The binder covered a patch of its target, an EthD family reductase from Sphingomonas, made up of one face of a helix and the edge of a neighbouring β-strand. The starting design, an 86-residue minibinder, laid its first helix against the target's helix and paired its first strand with the target's strand.

Target sequence: MITVTITYPNVEGATFDWGYYQRVHLPMVGQKLSPFGLTMASVFRGVDTAGGGKPQFIAMCLLTFADEQSGRNAMESEGAGELGKDVAKFTNIQPVVQFNKPID

Starting binder sequence: MSEISVEKFREIFDKIVKELKKILKEKGVEASDNDIQIQIYVPPKNKPFWMFIFNIYKDDKVILKAFVLIDKKGKVHKPKIYINLN

Predicted structure:
């Protein structure tokens, strides 16, 4: 199993269209990446820090894949390229993409 | 091989969100799109359906959870909805 995290840093001047993200972008994520062993996609809205400050990330998406190669193939796919181009439709933030494995 | 288009999934998402908001409004609760979190499960091999999980939050607690099964033809099965307003 591998989890790809896509984080949207809360940079100065950041804008983020939640309606588009959840209603338009997220369905495309599921549809485009499912052929590559995507098992789950979850999205999260940043609220604050434990100290009560502004969130470091406005949004986070967790994509879980059956294995590492599946996740890497998915992120290199034509569908991921289309998803990347769609980012400008809902945010001016450059997302950070990270590959993560379970601790074990 | 996806028989369900992106546009069809978008239509399904919108319809489900509308239905869930209506259910909550009938119970005296207003929810916005910002209160909703969606999970997509692509079942492992041999399962003929997608599962979407919708969570609606109030005061950082899940007050409604809906499990929605969608088959490969795009048919939406009746949602299983769990509500906790306490």
């Amino acid at each position: 199993m591998i989890t790809v995290t896509i984080t949207y840093p809360n940079v100065e001047g950041a804008t983020f269209d939640w309606g588009y993200y959840q209603r338009v972008h997220l369905p495309m994520v599921g549809q485009k990446l499912s052929p590559f062993g995507l098992t789950m996609a979850s999205v999260f809205r940043g609220v604050d820090t434990a100290g009560g400050g502004k969130p470091q990330f406005i949004a986070m998406c967790l994509l879980t894949f059956a294995d590492e190669q599946s996740g890497r193939n998915a992120m290199e796919s034509e569908g991921a390229g289309e998803l990347g181009k769609d980012v400008a439709k809902f945010t001016n933030i450059q997302p950070v993409v990270q590959f993560n494995k379970p601790i074990d | 091989m996806s028989e369900i288009s992106v546009e069809k999934f978008r239509e399904i998402f919108d319809k489900i969100v509308k239905e869930l908001k209506k259910i909550l409004k009938e119970k005296g609760v207003e929810a916005s799109d910002n209160d909703i979190q969606i999970q997509i499960y692509v079942p492992p091999k041999n399962k003929p359906f997608w599962m979407f999980i919708f969570n609606i939050y109030k005061d950082d607690k899940v007050i409604l959870k809906a499990f929605v099964l969608i088959d490969k033809k795009g048919k939406v099965h009746k949602p299983k909805i769990y509500i906790n307003l306490n």

The target's helix presented Q22, R23, V24, L26, P27, M28, G30, Q31 and S34, and its strand ran through T39, M40, A41 and S42. All structures and binding effects described here were computed, and none were measured. At each step a script mutated the parent, meaning the best design so far, and the variant was compared with it. Mutations always refer to the binder.

## Step 1: R10L, I36T, Q39F

The variant with R10L, I36T and Q39F underperformed the starting design in silico, and no reliable complex was obtained. Binder R10 had hydrogen-bonded to the backbone of target V24, and binder Q39 to target S42. Leucine and phenylalanine side chains cannot make such bonds, although the share of each mutation was unclear.

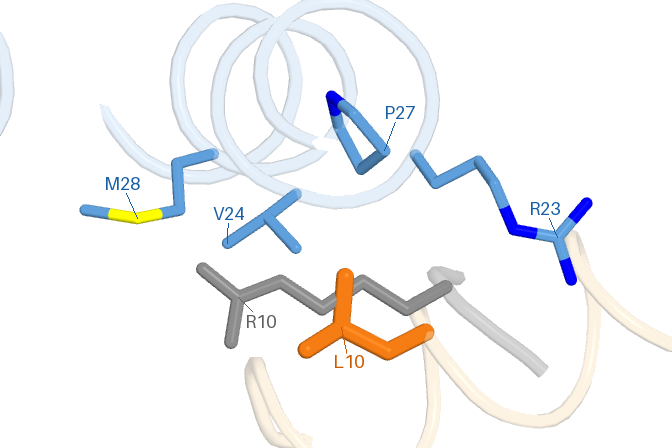
R10L beside target R23, V24, P27 and M28, with the old side chain gray, the new one orange and the target's residues blue. Dashes in these pictures mark polar contacts in a single prediction; only those that persist from model to model count as bonds in the text.

## Step 2: S2K, F9V, R10A

S2K, F9V and R10A together were expected to reduce affinity. Binder F9 had rested against target Q31, and binder R10 against target V24 and P27, while binder S2 was peripheral. The variant's placement was uncertain, but shortening two adjacent helix residues may have left too little surface against the target.

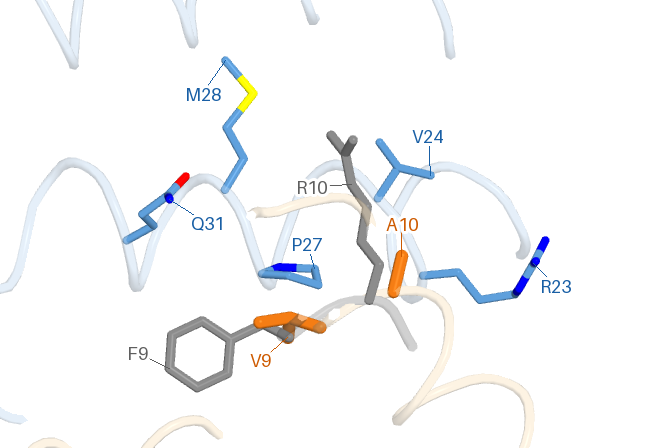
R10A and F9V with target R23, V24, P27, M28 and Q31.

## Step 3: K21Y, I36L

With K21Y and I36L, the design outperformed its parent in silico. Binder K21 had put a positive charge near target R23, whereas the neutral tyrosine only grazed that arginine. In the first strand, binder L36 kept the backbone hydrogen bond to target Q22. Relief of charge repulsion was a plausible explanation, though neither mutation was tested alone. Both were carried forward.

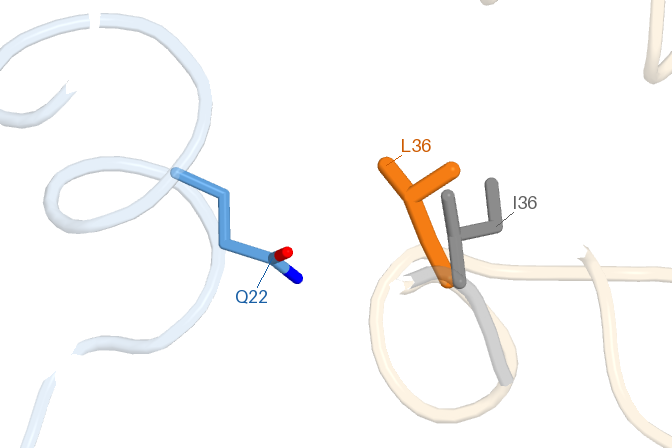
I36L next to target Q22.

## Step 4: S2T, F13H

The pair S2T and F13H was predicted to be very harmful, and the binder could not be placed with confidence. Binder S2 had only brushed the target, but binder F13 had covered target P27. Histidine is more polar than phenylalanine and probably suited the nonpolar proline ring less well.

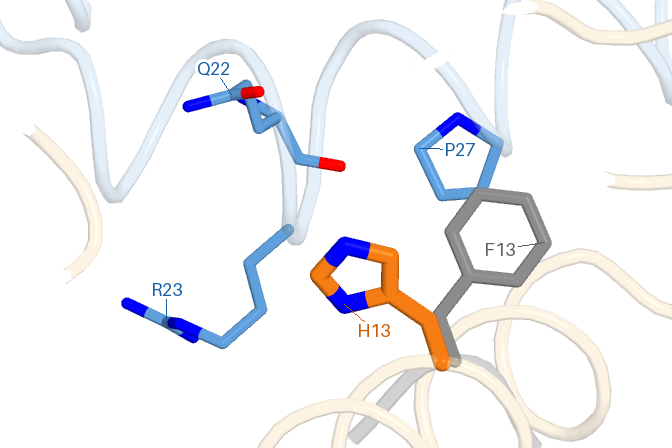
F13H with target Q22, R23 and P27.

## Step 5: I38Y, W50H

I38Y with W50H was expected to hurt badly. Binder I38 had sat against target L26, and binder W50, on the second strand, against target G30 and S34. No dependable model emerged. Tyrosine may have crowded the leucine, or histidine may have been too small to cover the flat surface that a glycine leaves on a helix.

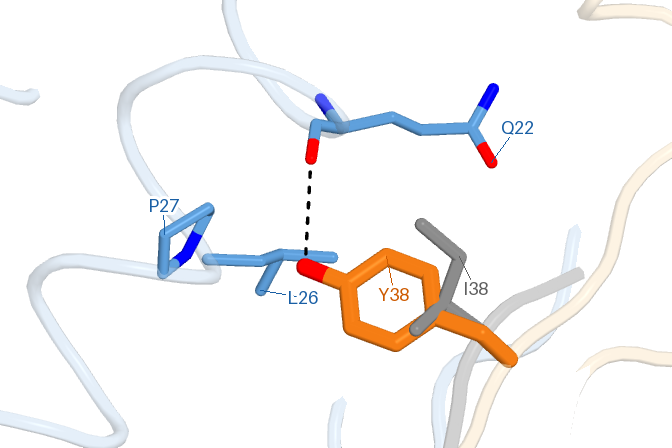
I38Y with target Q22, L26 and P27.

## Step 6: I4L, V17Q, I40A

Combining I4L, V17Q and I40A gave a variant that underperformed by a wide margin in silico and had no well-defined binding mode. Binder I40 had touched target L26 while pairing with the backbone of target A41, and alanine would remove most of that side-chain contact. Binder V17, against target R23, became polar at the same time. Binder I4 had bonded to target Q31 through its backbone, which leucine could in principle also do.

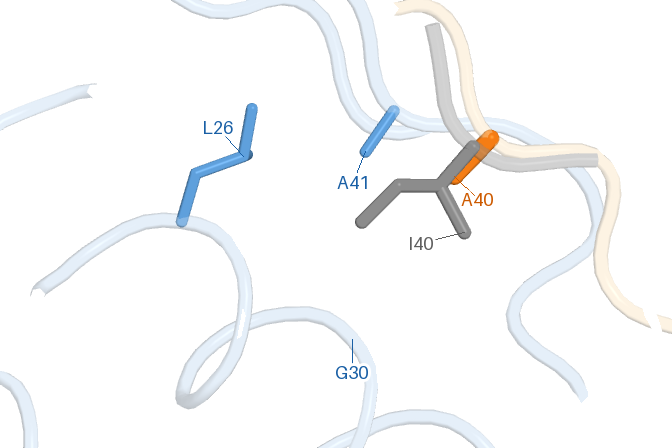
I40A, laid onto the parent's pose, with target L26, G30 and A41.

## Step 7: F13H, L36E

A large loss of affinity was expected from F13H and L36E. Histidine again replaced the ring covering target P27, and again the complex was unresolved, which strengthened the suspicion raised in step 4. Even so, a new charge at binder position 36, whose backbone had bonded to target Q22, could also have contributed.

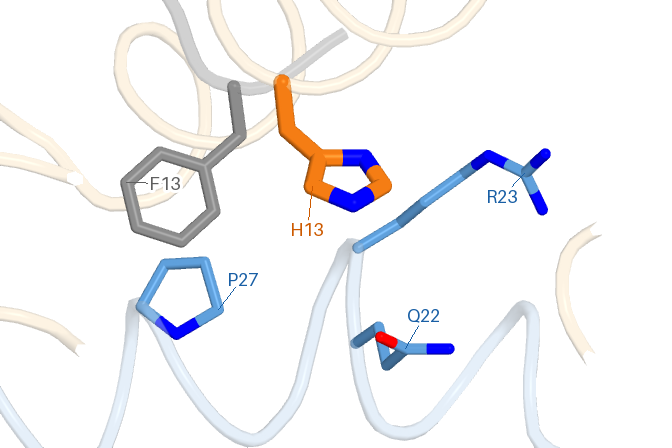
F13H near target Q22, R23 and P27.

## Step 8: V17Q, N34D

V17Q and N34D were predicted to be strongly harmful as a pair. Binder V17 had leaned on target R23, and binder N34, in a loop, had hydrogen-bonded to target R45. An aspartate near an arginine might look attractive, yet no credible complex formed. Losing the nonpolar valine, as in step 6, was one possible cause.

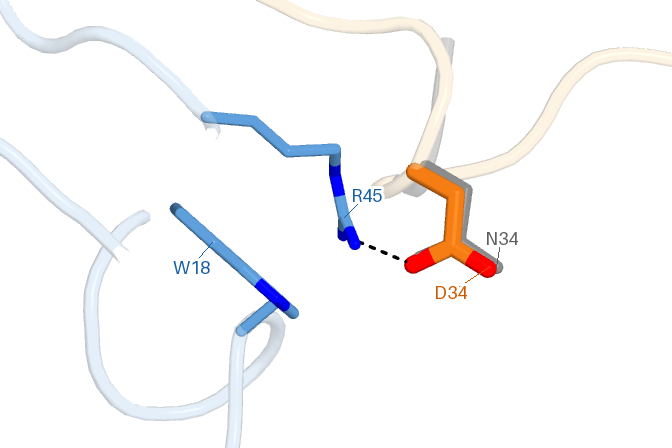
N34D with target W18 and R45.

## Step 9: I4E, I40E

The double mutant I4E, I40E underperformed severely in silico, leaving no trustworthy structure to inspect. Glutamate at binder position 40 would bring a charge against target L26, beside the paired strands, where shedding water would probably be costly. The effect at binder position 4, which had reached target Q31 through its backbone, could not be separated from this.

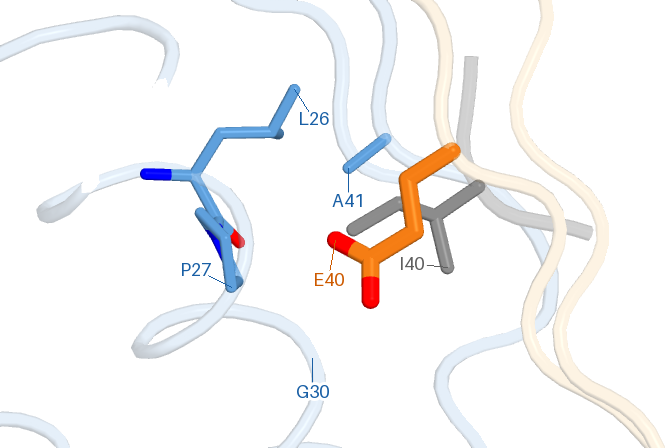
I40E with target L26, P27, G30 and A41.

## Step 10: S2A, F13L, D33E

S2A, F13L and D33E were expected to reduce affinity sharply, and the binder's position became uncertain. Binder D33 had lain against target G19 and formed a salt bridge with target R23. Glutamate kept the charge but may have been too long for that spot. Leucine at binder position 13 stayed nonpolar, but its short, branched shape may have fitted target P27 poorly.

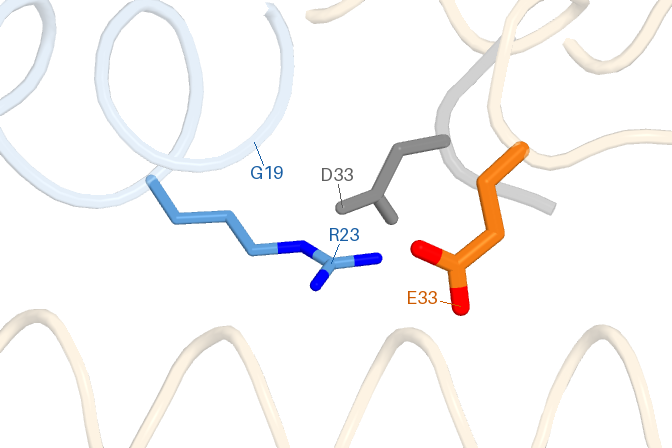
D33E with target G19 and R23.

## Step 11: S5D, I38L, V42Y

Introducing S5D, I38L and V42Y was expected to hurt greatly. Binder S5 had been at the fringe, but binder V42 had nestled against target L38 and T39 and paired with the latter's backbone. A bulky tyrosine might have forced the strands apart, and I38L reshaped the contact with target L26. Without a reliable model, both explanations remained tentative.

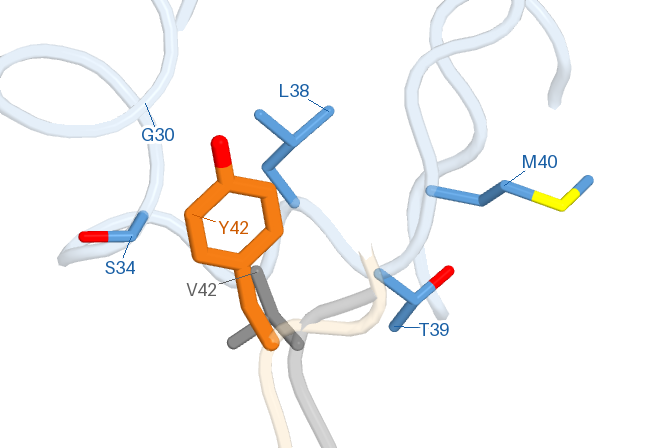
V42Y with target G30, S34, L38, T39 and M40.

## Step 12: V6L, I38V

The conservative pair V6L and I38V underperformed in silico. Binder L6 still touched target M28 and Q31, and binder V38 kept both the backbone bond to target Q22 and the contact with target L26. Binder D33 even gained contact with target R23. These contacts did not explain the decline, though valine may have filled the space by the leucine less completely.

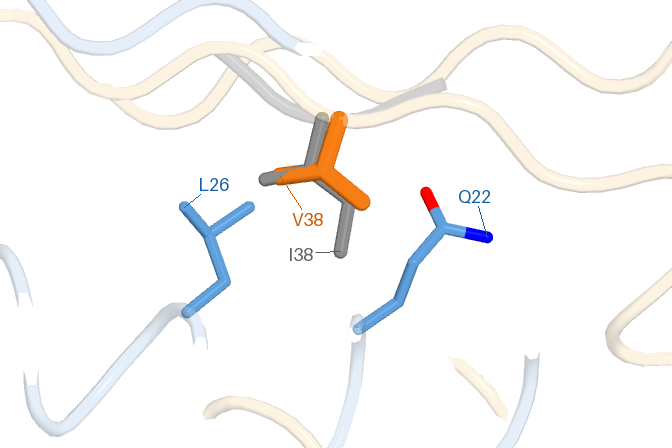
I38V with target Q22 and L26.

## Step 13: V6S, R10I

V6S and R10I were predicted to be harmless, leaving the design about level with the parent, which was kept. Binder S6 stayed against target M28 and made a hydrogen bond to target Q31. Binder I10 lost the arginine's bond to the backbone of target V24 but still covered target V24 and P27. That bond therefore seemed dispensable, at least alongside the serine, and its loss was a doubtful explanation for step 1.

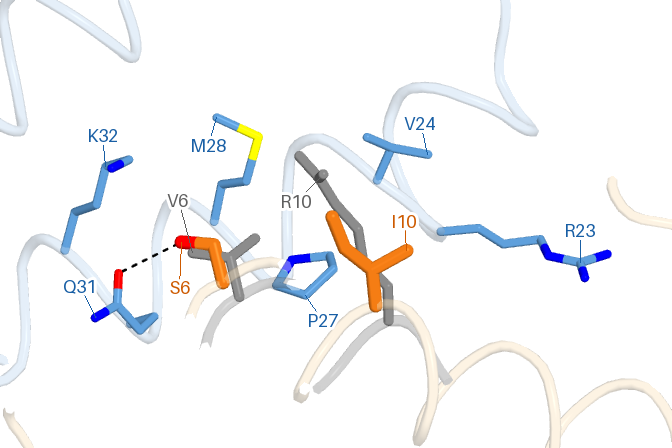
R10I and V6S with target R23, V24, P27, M28, Q31 and K32.

## Step 14: V17K, I38N, V42Y

Together, V17K, I38N and V42Y were predicted to be highly harmful, and no convincing complex was found. Each had a plausible cost. Lysine put a positive charge by target R23, asparagine put a polar group against target L26, and tyrosine again added bulk beside target L38 and T39.

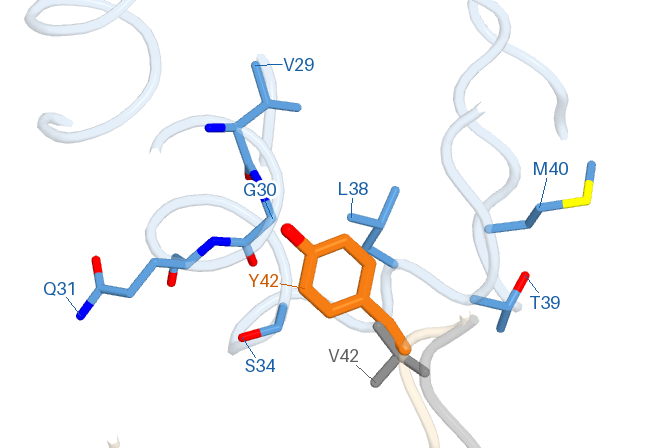
V42Y, laid onto the parent's pose, with target V29, G30, Q31, S34, L38, T39 and M40.

## Step 15: Q39H, I40M

Q39H and I40M were expected to leave affinity about unchanged. Binder H39 kept the hydrogen bond to target S42 and also reached target F44. The methionine preserved backbone pairing with target A41, while its side chain traded target L26 for target G30 and A41. Elsewhere, binder F9 gained target P27 and binder I4 lost its bond to target Q31. Gains and losses apparently cancelled, and the parent stayed.

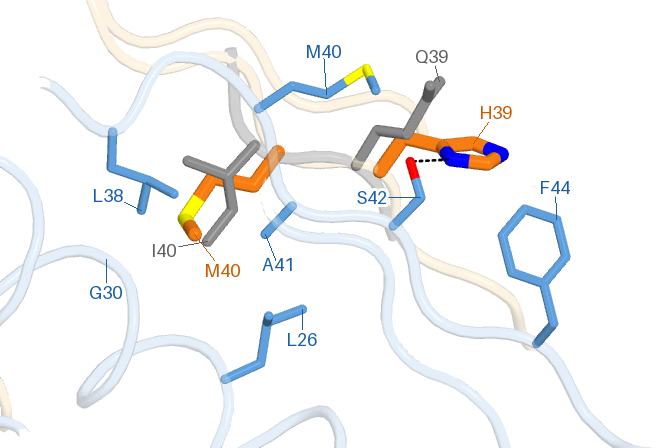
I40M and Q39H with target L26, G30, L38, M40, A41, S42 and F44.

## Step 16: L36K, Y41T

The variant carrying L36K and Y41T greatly underperformed in silico and could not be positioned reliably. Binder L36 had bonded to target Q22 through its backbone, and binder Y41 had only skimmed target T39, so the contacts offered little explanation. The two side chains may have mattered for holding the binder's own strand in shape.

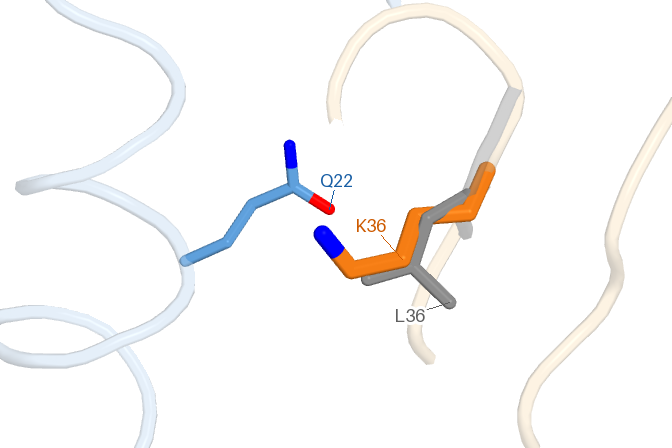
L36K next to target Q22.

## Step 17: F13M, Q39E

F13M and Q39E were expected to enhance affinity. Binder M13 kept the contact with target P27 and extended to target R23, perhaps because an unbranched, flexible chain could fit where histidine and leucine could not. Binder E39 retained the hydrogen bond to target S42.

Other contacts shifted too. Binder E3 met target Q31 and formed a salt bridge with target K32, and binder F9 reached target P27, while binder V6 left target Q31 and binder R10 left target P27. Neither mutation could be credited alone, and both passed into the new parent.

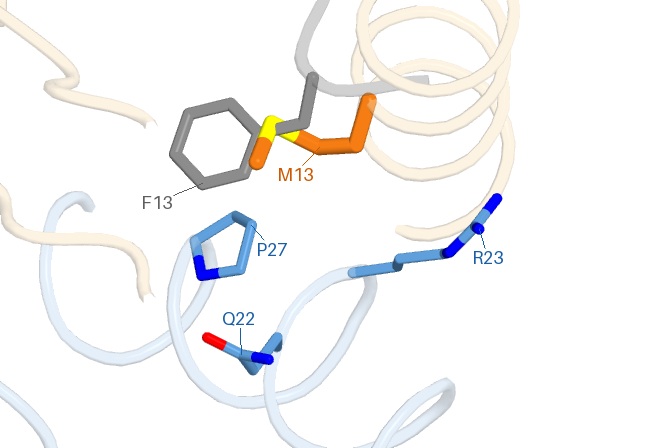
F13M with target Q22, R23 and P27.

## Step 18: K18D, N34K, D60G

The combination of K18D, N34K and D60G was predicted to be helpful. Binder K18 had made no lasting contact, whereas the aspartate formed a salt bridge with target R23. Binder K34 kept the backbone hydrogen bond to target R45, and binder position 60 had no stable contact before or after. The charge reversal near target R23 was the likeliest contributor, though it was not isolated. All three mutations were kept.

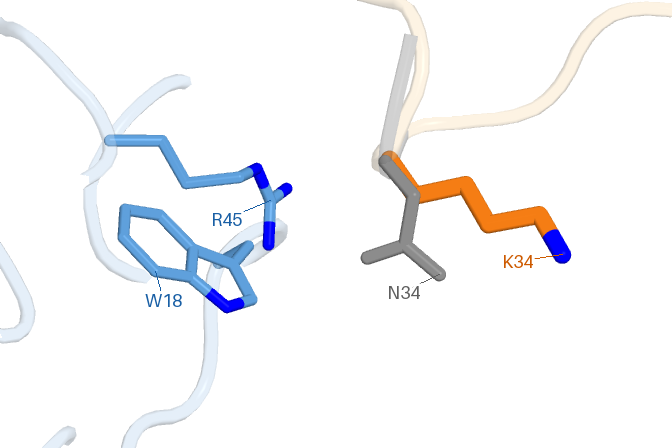
N34K with target W18 and R45.

## Step 19: E3Q, R10S

E3Q with R10S was expected to reduce affinity substantially. Glutamine at binder position 3 lost both the salt bridge with target K32 and the contact with target Q31. Serine at binder position 10 still touched target V24 but no longer reached target R23. Binder L36 gained contact with target Q22, which apparently did not make up for the lost charge pair and the smaller side chain.

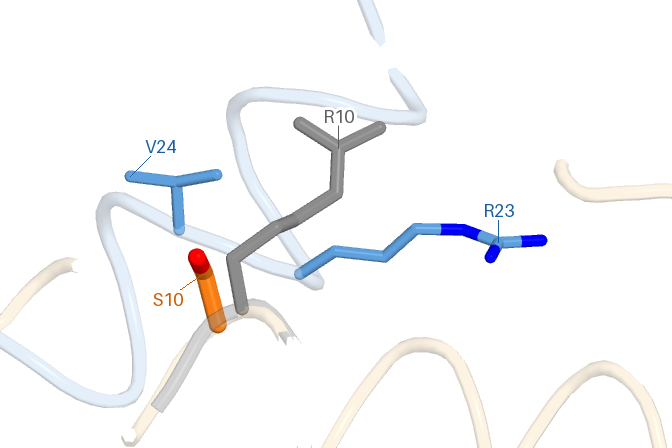
R10S with target R23 and V24.

## What the predictions favor

The best design was the one from step 18, carrying F13M, K18D, K21Y, N34K, I36L, Q39E and D60G. It far outperformed the starting design in silico, and its interface was modelled with confidence.

Final binder sequence: MSEISVEKFREIMDKIVDELYKILKEKGVEASDKDLQIEIYVPPKNKPFWMFIFNIYKDGKVILKAFVLIDKKGKVHKPKIYINLN

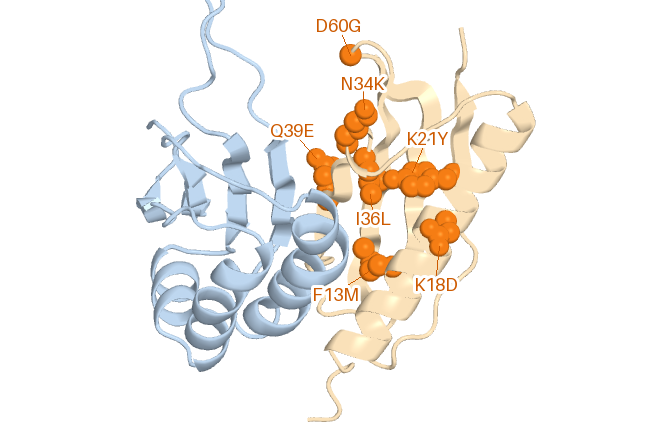
The final complex, with the target pale blue, the binder pale orange and the side chains that differ from the start shown as orange spheres.

Because mutations always came in groups, the preferences at single positions were inferences. The predictions favored acidic side chains around target R23, supplied by binder D14, D18 and D33, and another at binder position 3 for target K32. Lysine near target R23 was best avoided.

The middle of the target's helix called for nonpolar cover. Binder F9, M13 and F52 met target P27, binder I38 and I40 met target L26, binder V17 lay against target R23, and binder W50 spanned target G30 and Q31 while hydrogen-bonding to target S34. Methionine was favored at position 13 and tolerated at 40. Polar replacements at 13, 17, 38, 40 or 50 appeared only in variants that fared much worse. Position 10 accepted arginine or isoleucine, while variants with leucine, alanine or serine there underperformed.

Along the strand, the predictions favored backbone pairing of binder positions 40 and 42 with target A41 and T39, a compact valine over tyrosine at 42, and a side chain at 39 able to hydrogen-bond to target S42. Position 36 did best with leucine, and variants with polar or charged residues there lost ground. At position 38, no replacement tried, even leucine or valine, appeared in a design that matched its isoleucine parent.